The target is the protein with UniProt accession Q553D3.

Target sequence: NRFKSVNELYSTELSYLNSLLILRDFYFIPMEVEARVTKLFKSEEINKVFSNLKSILQISTEITHLLEERLSVSPVKIGDIFVKFAPIFKIYVEYVNNFDKVAPQLKAMTENPQSKKFFSEQRNKSRVATDINSLLIMPVQRCPRYELLLREILKHTQEDHVEFKNIKSAYESIKDINKYINDR

Starting minibinder: GSRVKLLVIVMGDSPEKLREFAERVIEEARELAEKLGAKVEVVVTVDGKRLLIVVRIEGLTPEEAKEIAERLKELAEELAKKLGLEVYIIVEIEK

This is the structural model for those sequences.
């Protein structure tokens, strides 16, 4: 039903945000510290791995906060959020286009035993079983998933529902953005 | 009370113009909040040729929230044009 599909959008956004926070707090920030203090990493290497993660994290943070606020009020209205954010998702192009370089960069970095140890230690501290590669692909997958989630919400939204026009517009906007990202 | 959230993504090739943009928008947000006794929180994320600026102002009447939202959006749009920067702005007003 509609309620279930809207809650899935929120719960997966929260899960996505948490994964981005793990990337920032257990990998990006500690790697920047090591680059300054021990010279274990070069800034260039860190930037190749993470691309514009900081922008994506901030965007997901704001979407999560808005979804939380909207879910606390009846009737639940979330379509306008995605209509507003769709143009901003163009910044995902940079991340997606860079992604082919990430796994080779990480592999090259982990040829150094101290770097390999660093990644293992940070993974343990994060208490997450997935490796950094599995976290880094999530932004590549997120916009396509927004499209699927919005399509499911639209499917369960009657044409006379107050949210029908906004959900339909959100779905179409995200679909266009995914085409834009894919064509670049 | 009512709350205003302003998310601004501004980008361009000049770090100096990006900094000027951020300083002017943040300063206006803080001045308007202080004038009304409202609480303001600002988060700035620097990411290459982009700045992401989140402004949250709380403790407003509905009329104050609408007025502040409009003024800050207009300032950001005018300043981006003046400085030759690309900008995208999301404004949300909540209770």
């Amino acid at each position: 039903n509609r309620f279930k599909s809207v809650n899935e959008l929120y719960s997966t956004e929260l899960s996505y945000l948490n994964s981005l926070l793990i990337l920032r707090d257990f990998y990006f920030i500690p790697m920047e510290v090591e680059a300054r203090v021990t010279k274990l990493f070069k800034s260039e290497e860190i930037n190749k791995v993470f691309s514009n993660l900081k922008s994506i994290l901030q965007i997901s943070t704001e979407i999560t906060h808005l979804l939380e606020e909207r879910l606390s009020v009846s009737p639940v209205k979330i379509g306008d959020i995605f209509v507003k954010f769709a143009p901003i998702f163009k910044i995902y192009v940079e991340y997606v286009n860079n992604f082919d370089k990430v796994a080779p960069q990480l592999k090259a970095m982990t040829e150094n035993p101290q770097s390999k140890k660093f990644f293992s230690e940070q993974r343990n501290k994060s208490r997450v079983a997935t490796d950094i590669n599995s976290l880094l692909i999530m932004p590549v997958q997120r916009c396509p998933r927004y499209e699927l989630l919005l399509r499911e919400i639209l499917k369960h939204t009657q044409e006379d529902h107050v949210e029908f026009k906004n959900i339909k517009s959100a779905y179409e906007s995200i679909k266009d953005i995914n085409k834009y990202i894919n064509d670049r | 009370g009512s709350r205003v959230k302003l998310l601004v993504i501004v980008m361009g090739d000049s770090p100096e113009k990006l900094r000027e943009f951020a300083e002017r928008v943040i300063e206006e947000a803080r001045e308007l909040a202080e004038k009304l006794g409202a609480k303001v929180e600002v988060v700035v994320t620097v990411d290459g040729k982009r700045l992401l600026i989140v402004v949250r102002i709380e403790g407003l009447t509905p009329e104050e929230a609408k007025e502040i939202a409009e003024r800050l959006k207009e300032l950001a749009e005018e300043l981006a044009k003046k400085l030759g920067l690309e900008v995208y702005i999301i404004v949300e007003i909540e209770k």

All structures and effects on binding here are a prediction model's informed guesses, and none has been measured.

## I9M and R56T

The binding outlook for I9M with R56T is likely neutral. The binder's Ile9, on strand 1, rests against target Ile59 and Ile88, and methionine keeps only Ile88. On strand 3, binder Arg56 forms a salt bridge with target Glu62, while the short threonine makes no lasting contact.

Binder Lys5 now leans on that glutamate, one of several shifts that may offset the losses. The starting design remains the incumbent, the best design so far and the base for the next variant.

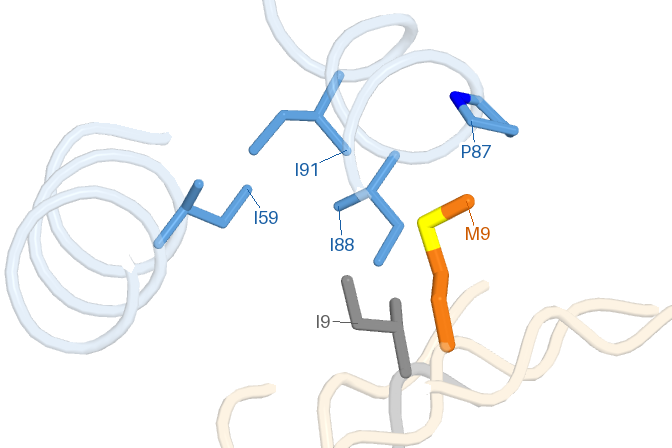
The I9M swap, with the old side chain in gray, the new one in orange, and target Ile59, Pro87, Ile88 and Ile91 in blue. Dashes in these pictures mark polar contacts in a single prediction; some don't hold up in repeat predictions, and the text doesn't count them.

## L52S

Introduced into the binder, L52S gives a predicted affinity that is severely compromised. Binder Leu52, on strand 3, lies against Ser55 and Gln58 of a target helix. With serine there, the binder can no longer be placed reliably on the target.

Serine is small and polar, so the likely explanation is that this spot needs nonpolar bulk to fill the space between strand and helix. Leucine stays.

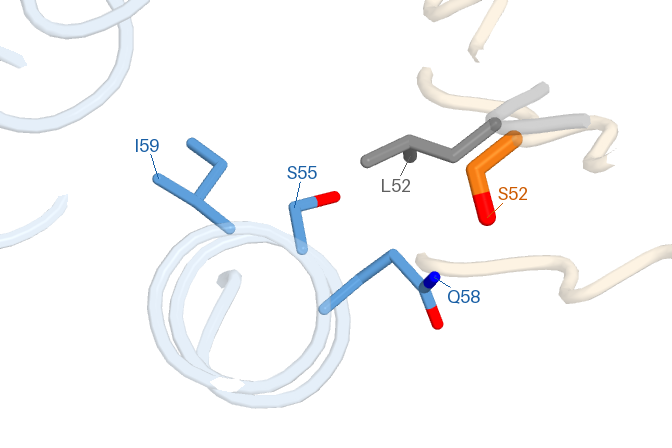
The L52S swap beside target Ser55, Gln58 and Ile59.

## V46E

The V46E variant's affinity for the target is estimated to be close to the incumbent's. Binder Val46, on strand 2, hydrogen bonds to target Lys54 through its backbone, and glutamate does the same. A backbone bond depends little on the side chain, which may be why such a different residue is tolerated. The variant is set aside.

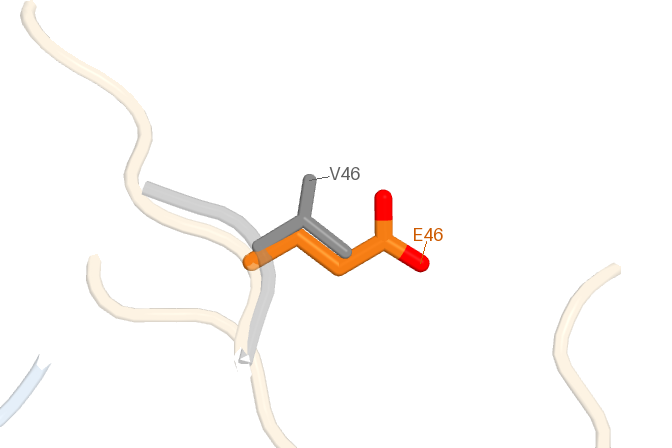
The V46E swap, with no target residue near enough to be drawn.

## V46E, K49N and V55I

Taken together, V46E, K49N and V55I are predicted to improve affinity for the target. Binder Glu46 again keeps the backbone bond to target Lys54. Binder positions 49, in a loop, and 55, on strand 3, have no consistent contact with the target before or after.

The contacts don't explain the gain. Since V46E alone looks neutral, at least one of the other swaps presumably plays a part. All three go into the new incumbent.

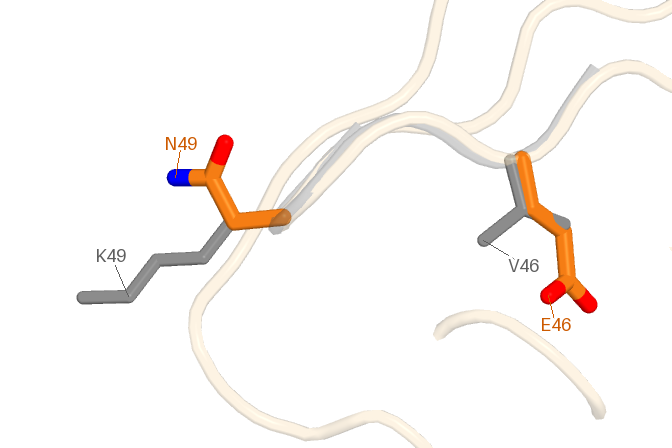
The V46E and K49N swaps, with no target residue within drawing range.

## I57V

For the I57V variant, binding to the target probably persists unchanged. The swap trims one carbon from a side chain on the binder's strand 3, and neither isoleucine nor valine engages the target in any sustained way. The incumbent keeps Ile57.

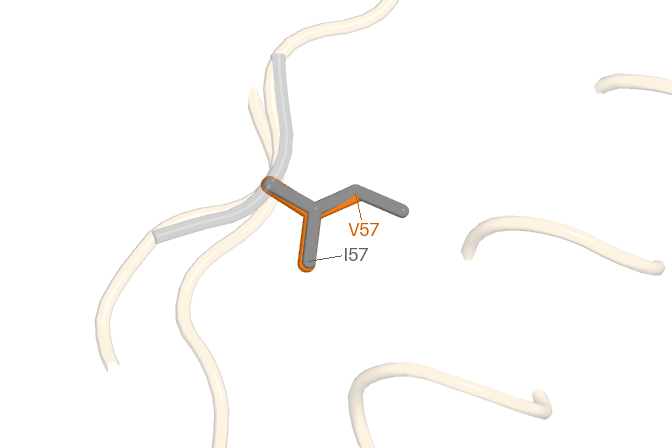
The I57V swap, with no target residue close enough to appear.

## I9M, M11E and V40I

As for I9M, M11E and V40I, the design is expected to end up binding better. On strand 1, binder Met11 has no regular partner, but Glu11 forms a salt bridge with target Lys90. Binder Met9 keeps isoleucine's contact with target Ile88 and trades Ile59 for Lys90. Binder position 40, on strand 2, stays out of the interface.

Lysine offers both a charged tip and a greasy stem, so an acid and a methionine are plausible neighbors for it. Binder Tyr88 also gains a hydrogen bond to that lysine, while the backbone bond to target Lys54 drops out. The salt bridge is a tempting explanation, but no variant tests M11E alone. All three swaps are carried forward.

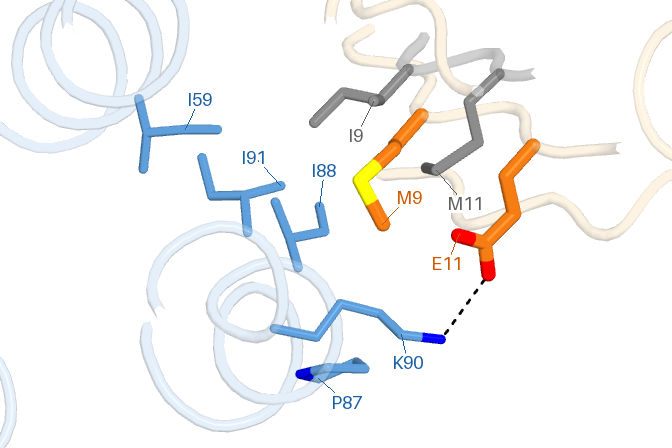
The I9M and M11E swaps near target Ile59, Pro87, Ile88, Lys90 and Ile91.

## K5R

The binding outlook for K5R is likely positive, though only slightly. Binder Lys5, on strand 1, makes a salt bridge with target Glu62. Arginine preserves it and also settles against target His65.

Arginine's longer reach and flat, charged end may let it serve both neighbors at once. Elsewhere, binder Arg50 picks up contact with target Lys90. K5R joins the incumbent.

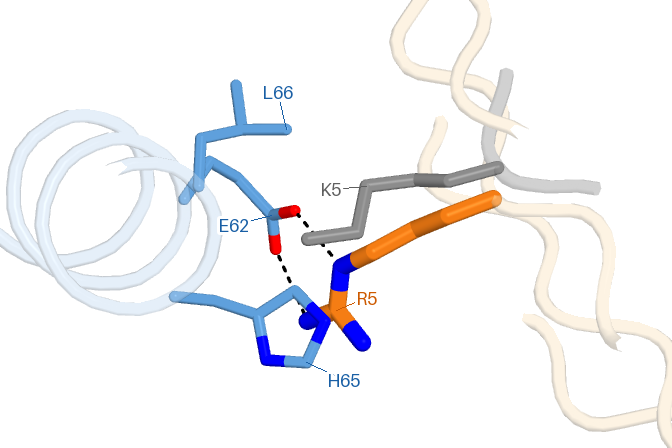
The K5R swap with target Glu62, His65 and Leu66.

## D47L, L52I and E94S

Introduced together, D47L, L52I and E94S give a modelled affinity that is sharply reduced. Binder Asp47, on strand 2, hydrogen bonds to target Asn52 and Ser55. Leucine touches target Asn52 and Glu94, but its side chain cannot form such bonds. Binder Ile52 keeps the contact with target Ser55 and exchanges Ile91 for Ile59.

On strand 4, the binder's own Glu94 hydrogen bonds to target His65 and lies against Glu69, whereas serine only grazes Glu69. Binder Arg5 also abandons target Glu62 and His65 for Glu69.

The variant removes acids that sit near target acids, yet any relief seems outweighed, perhaps by the lost hydrogen bonds. The blame can't be pinned on one swap, and none is kept.

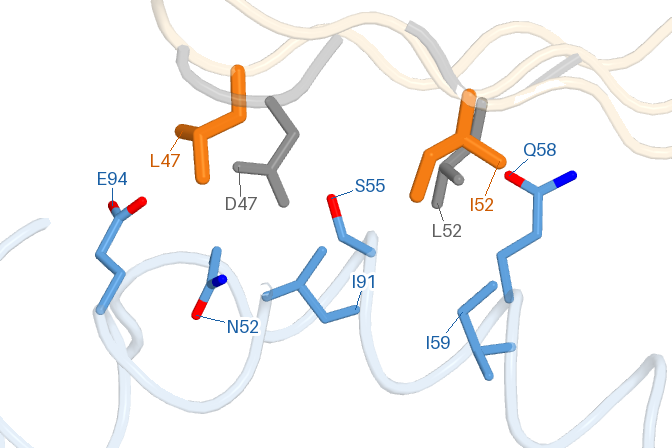
The D47L and L52I swaps among target Asn52, Ser55, Gln58, Ile59, Ile91 and Glu94.

## V8I and E94R

With V8I and E94R, affinity is estimated to be about level with the incumbent's. Binder position 8, on strand 1, doesn't engage the target with either residue. At binder position 94, arginine turns a like-charge pairing with target Glu69 into a salt bridge, but gives up the hydrogen bond and packing with target His65.

These effects may cancel, a reminder that a better charge match need not raise predicted affinity. The incumbent stands.

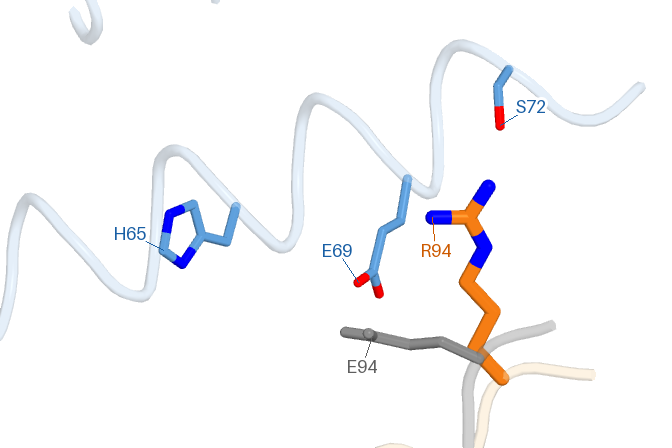
The E94R swap next to target His65, Glu69 and Ser72.

## L7F

On its own, L7F is predicted to leave affinity as it is. Binder Leu7, on strand 1, sits against target Glu62 and Phe85. Phenylalanine keeps both and extends to target Ile88.

The ring suits the nonpolar part of this patch, but other contacts slip, including binder Met9 against target Lys90 and the hydrogen bond from binder Asp47 to target Asn52. The trade may simply be even, and the variant is not adopted.

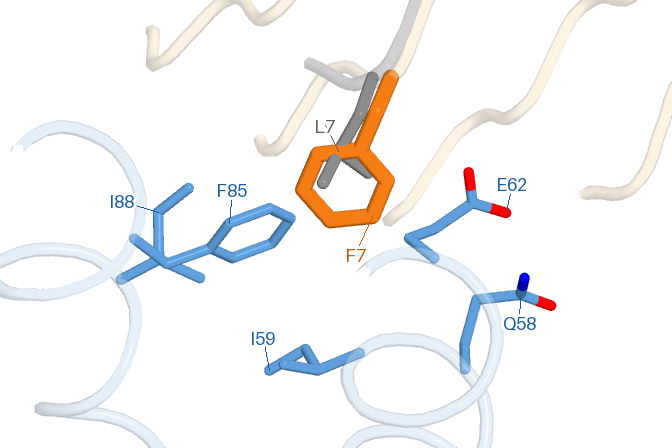
The L7F swap with target Gln58, Ile59, Glu62, Phe85 and Ile88.

## L52F and T61S

For the variant with L52F and T61S, binding probably stays much the same. In the incumbent, Leu52 touches target Ser55 and Ile91, while phenylalanine spreads over Ser55, Gln58 and Ile59. Binder position 61 is in a loop and has no stable target contact either way.

Binder Thr45 gains a hydrogen bond to target Gln58 and the backbone bond to target Lys54 returns, but binder Glu11 loses its salt bridge with target Lys90. Gains and losses appear to balance, and the incumbent is unchanged.

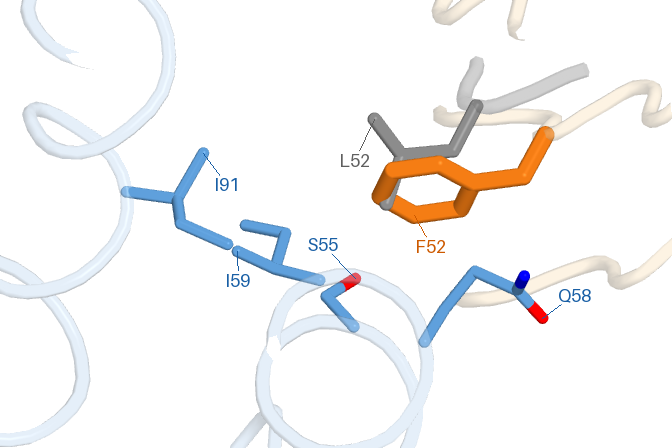
The L52F swap facing target Ser55, Gln58, Ile59 and Ile91.

## L7F and L52F

As for L7F paired with L52F, the design is computed to bind better. Binder Phe7 meets target Glu62 and Phe85, as leucine does, and binder Phe52 again covers target Ser55, Gln58 and Ile59. The hydrogen bonds to target Gln58 and Lys54 reappear, and this time the salt bridge from binder Glu11 to target Lys90 survives.

Neither swap shows a benefit without the other. One reading is that the two rings together fill the space against the target's helices more evenly than either does alone. Both enter the incumbent.

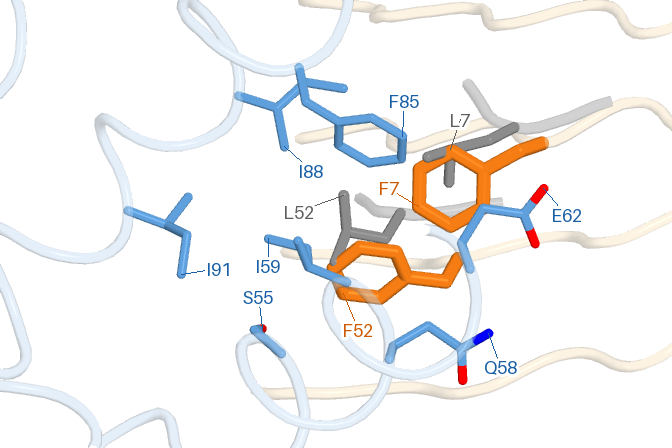
The L52F and L7F swaps with target Ser55, Gln58, Ile59, Glu62, Phe85, Ile88 and Ile91.

## R50N and F52W

For R50N with F52W, the binding outlook is likely neutral. Tryptophan at binder position 52 keeps phenylalanine's contacts, reaches target Ile88 and Ile91, and hydrogen bonds to target Ser55. Nearby on strand 3, binder Arg50 hydrogen bonds to that same serine and rests on Ile91, but the shorter asparagine only brushes them.

Tryptophan may just be taking over the work that arginine gives up. Neither swap is kept.

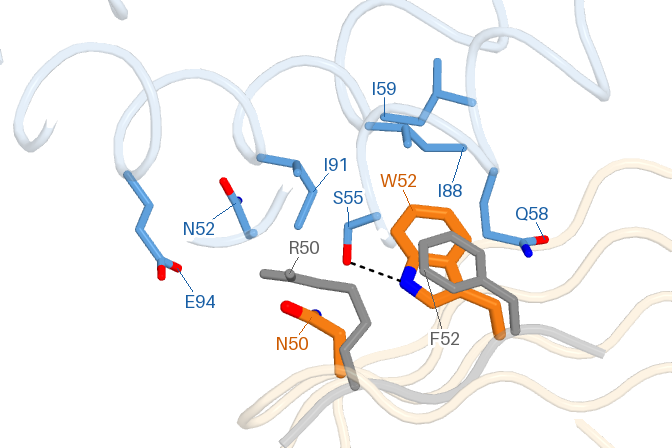
The F52W and R50N swaps amid target Asn52, Ser55, Gln58, Ile59, Ile88, Ile91 and Glu94.

## F7R and E46W

Introduced into the binder, F7R and E46W give a predicted affinity that is far lower. In the incumbent, Phe7 lies against target Glu62 and Phe85, and Glu46 makes the backbone bond to target Lys54. The variant has no trustworthy docked arrangement, so its contacts can't be read.

A charged arginine beside the target's nonpolar Phe85 is a plausible culprit, even with Glu62 nearby. The bulky tryptophan could also contribute, and both swaps are dropped.

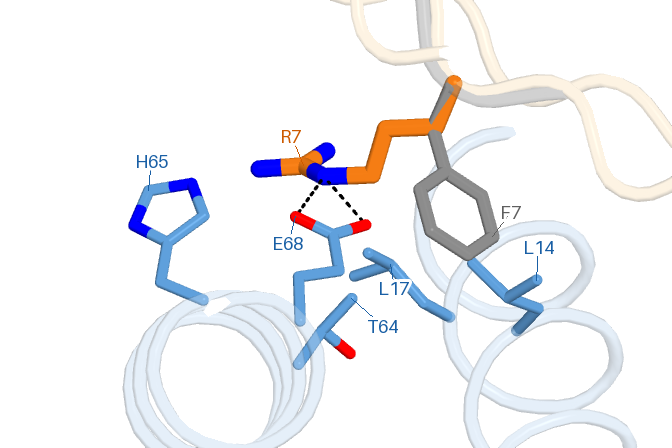
The F7R swap, with the old binder overlaid on the new pose and target Leu14, Leu17, Thr64, His65 and Glu68 drawn.

## What this target wants

The best design overall is the incumbent made by pairing L7F with L52F. It also carries K5R, I9M, M11E, V40I, V46E, K49N and V55I. It is predicted to bind far better than the start, with a confidently modelled interface.

Final sequence: GSRVRLFVMVEGDSPEKLREFAERVIEEARELAEKLGAKIEVVVTEDGNRLFIVIRIEGLTPEEAKEIAERLKELAEELAKKLGLEVYIIVEIEK

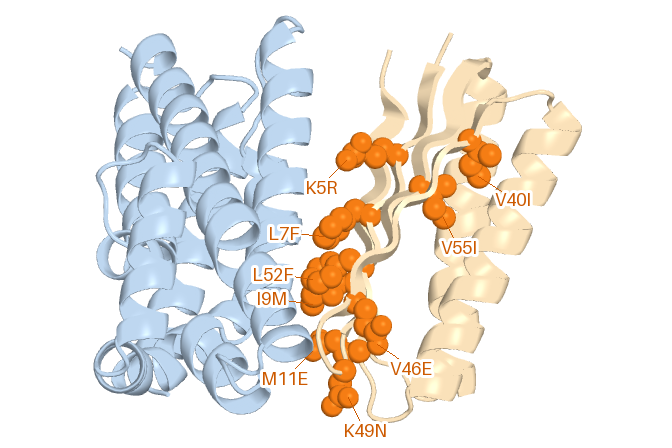
The whole final complex, with the target in pale blue, the binder in pale orange, and side chains that differ from the start as orange spheres.

The predictions favor strands that lay a nonpolar center against the target's helices. Binder Phe7 and Phe52 do best as a pair, and with Met9, Tyr88 and Ile90 they cover target Ile59, Phe85, Pro87, Ile88 and Ile91.

Around that center, the favored design uses complementary charges: binder Arg3 with target Glu69, binder Arg5 with target Glu62, binder Glu11 with target Lys90, and binder Glu92 with target Arg70. Polar side chains at binder positions 45, 47 and 50 hydrogen bond to target Gln58 or Ser55, and binder Glu94 does so to target His65. Of these, only position 5 is tested alone, with a slight preference for arginine over lysine.

The predictions argue against a small polar residue at binder position 52. Less certainly, because the swaps come in groups, they also disfavor a charge at position 7 and stripping the hydrogen bonds from positions 47 and 94 together.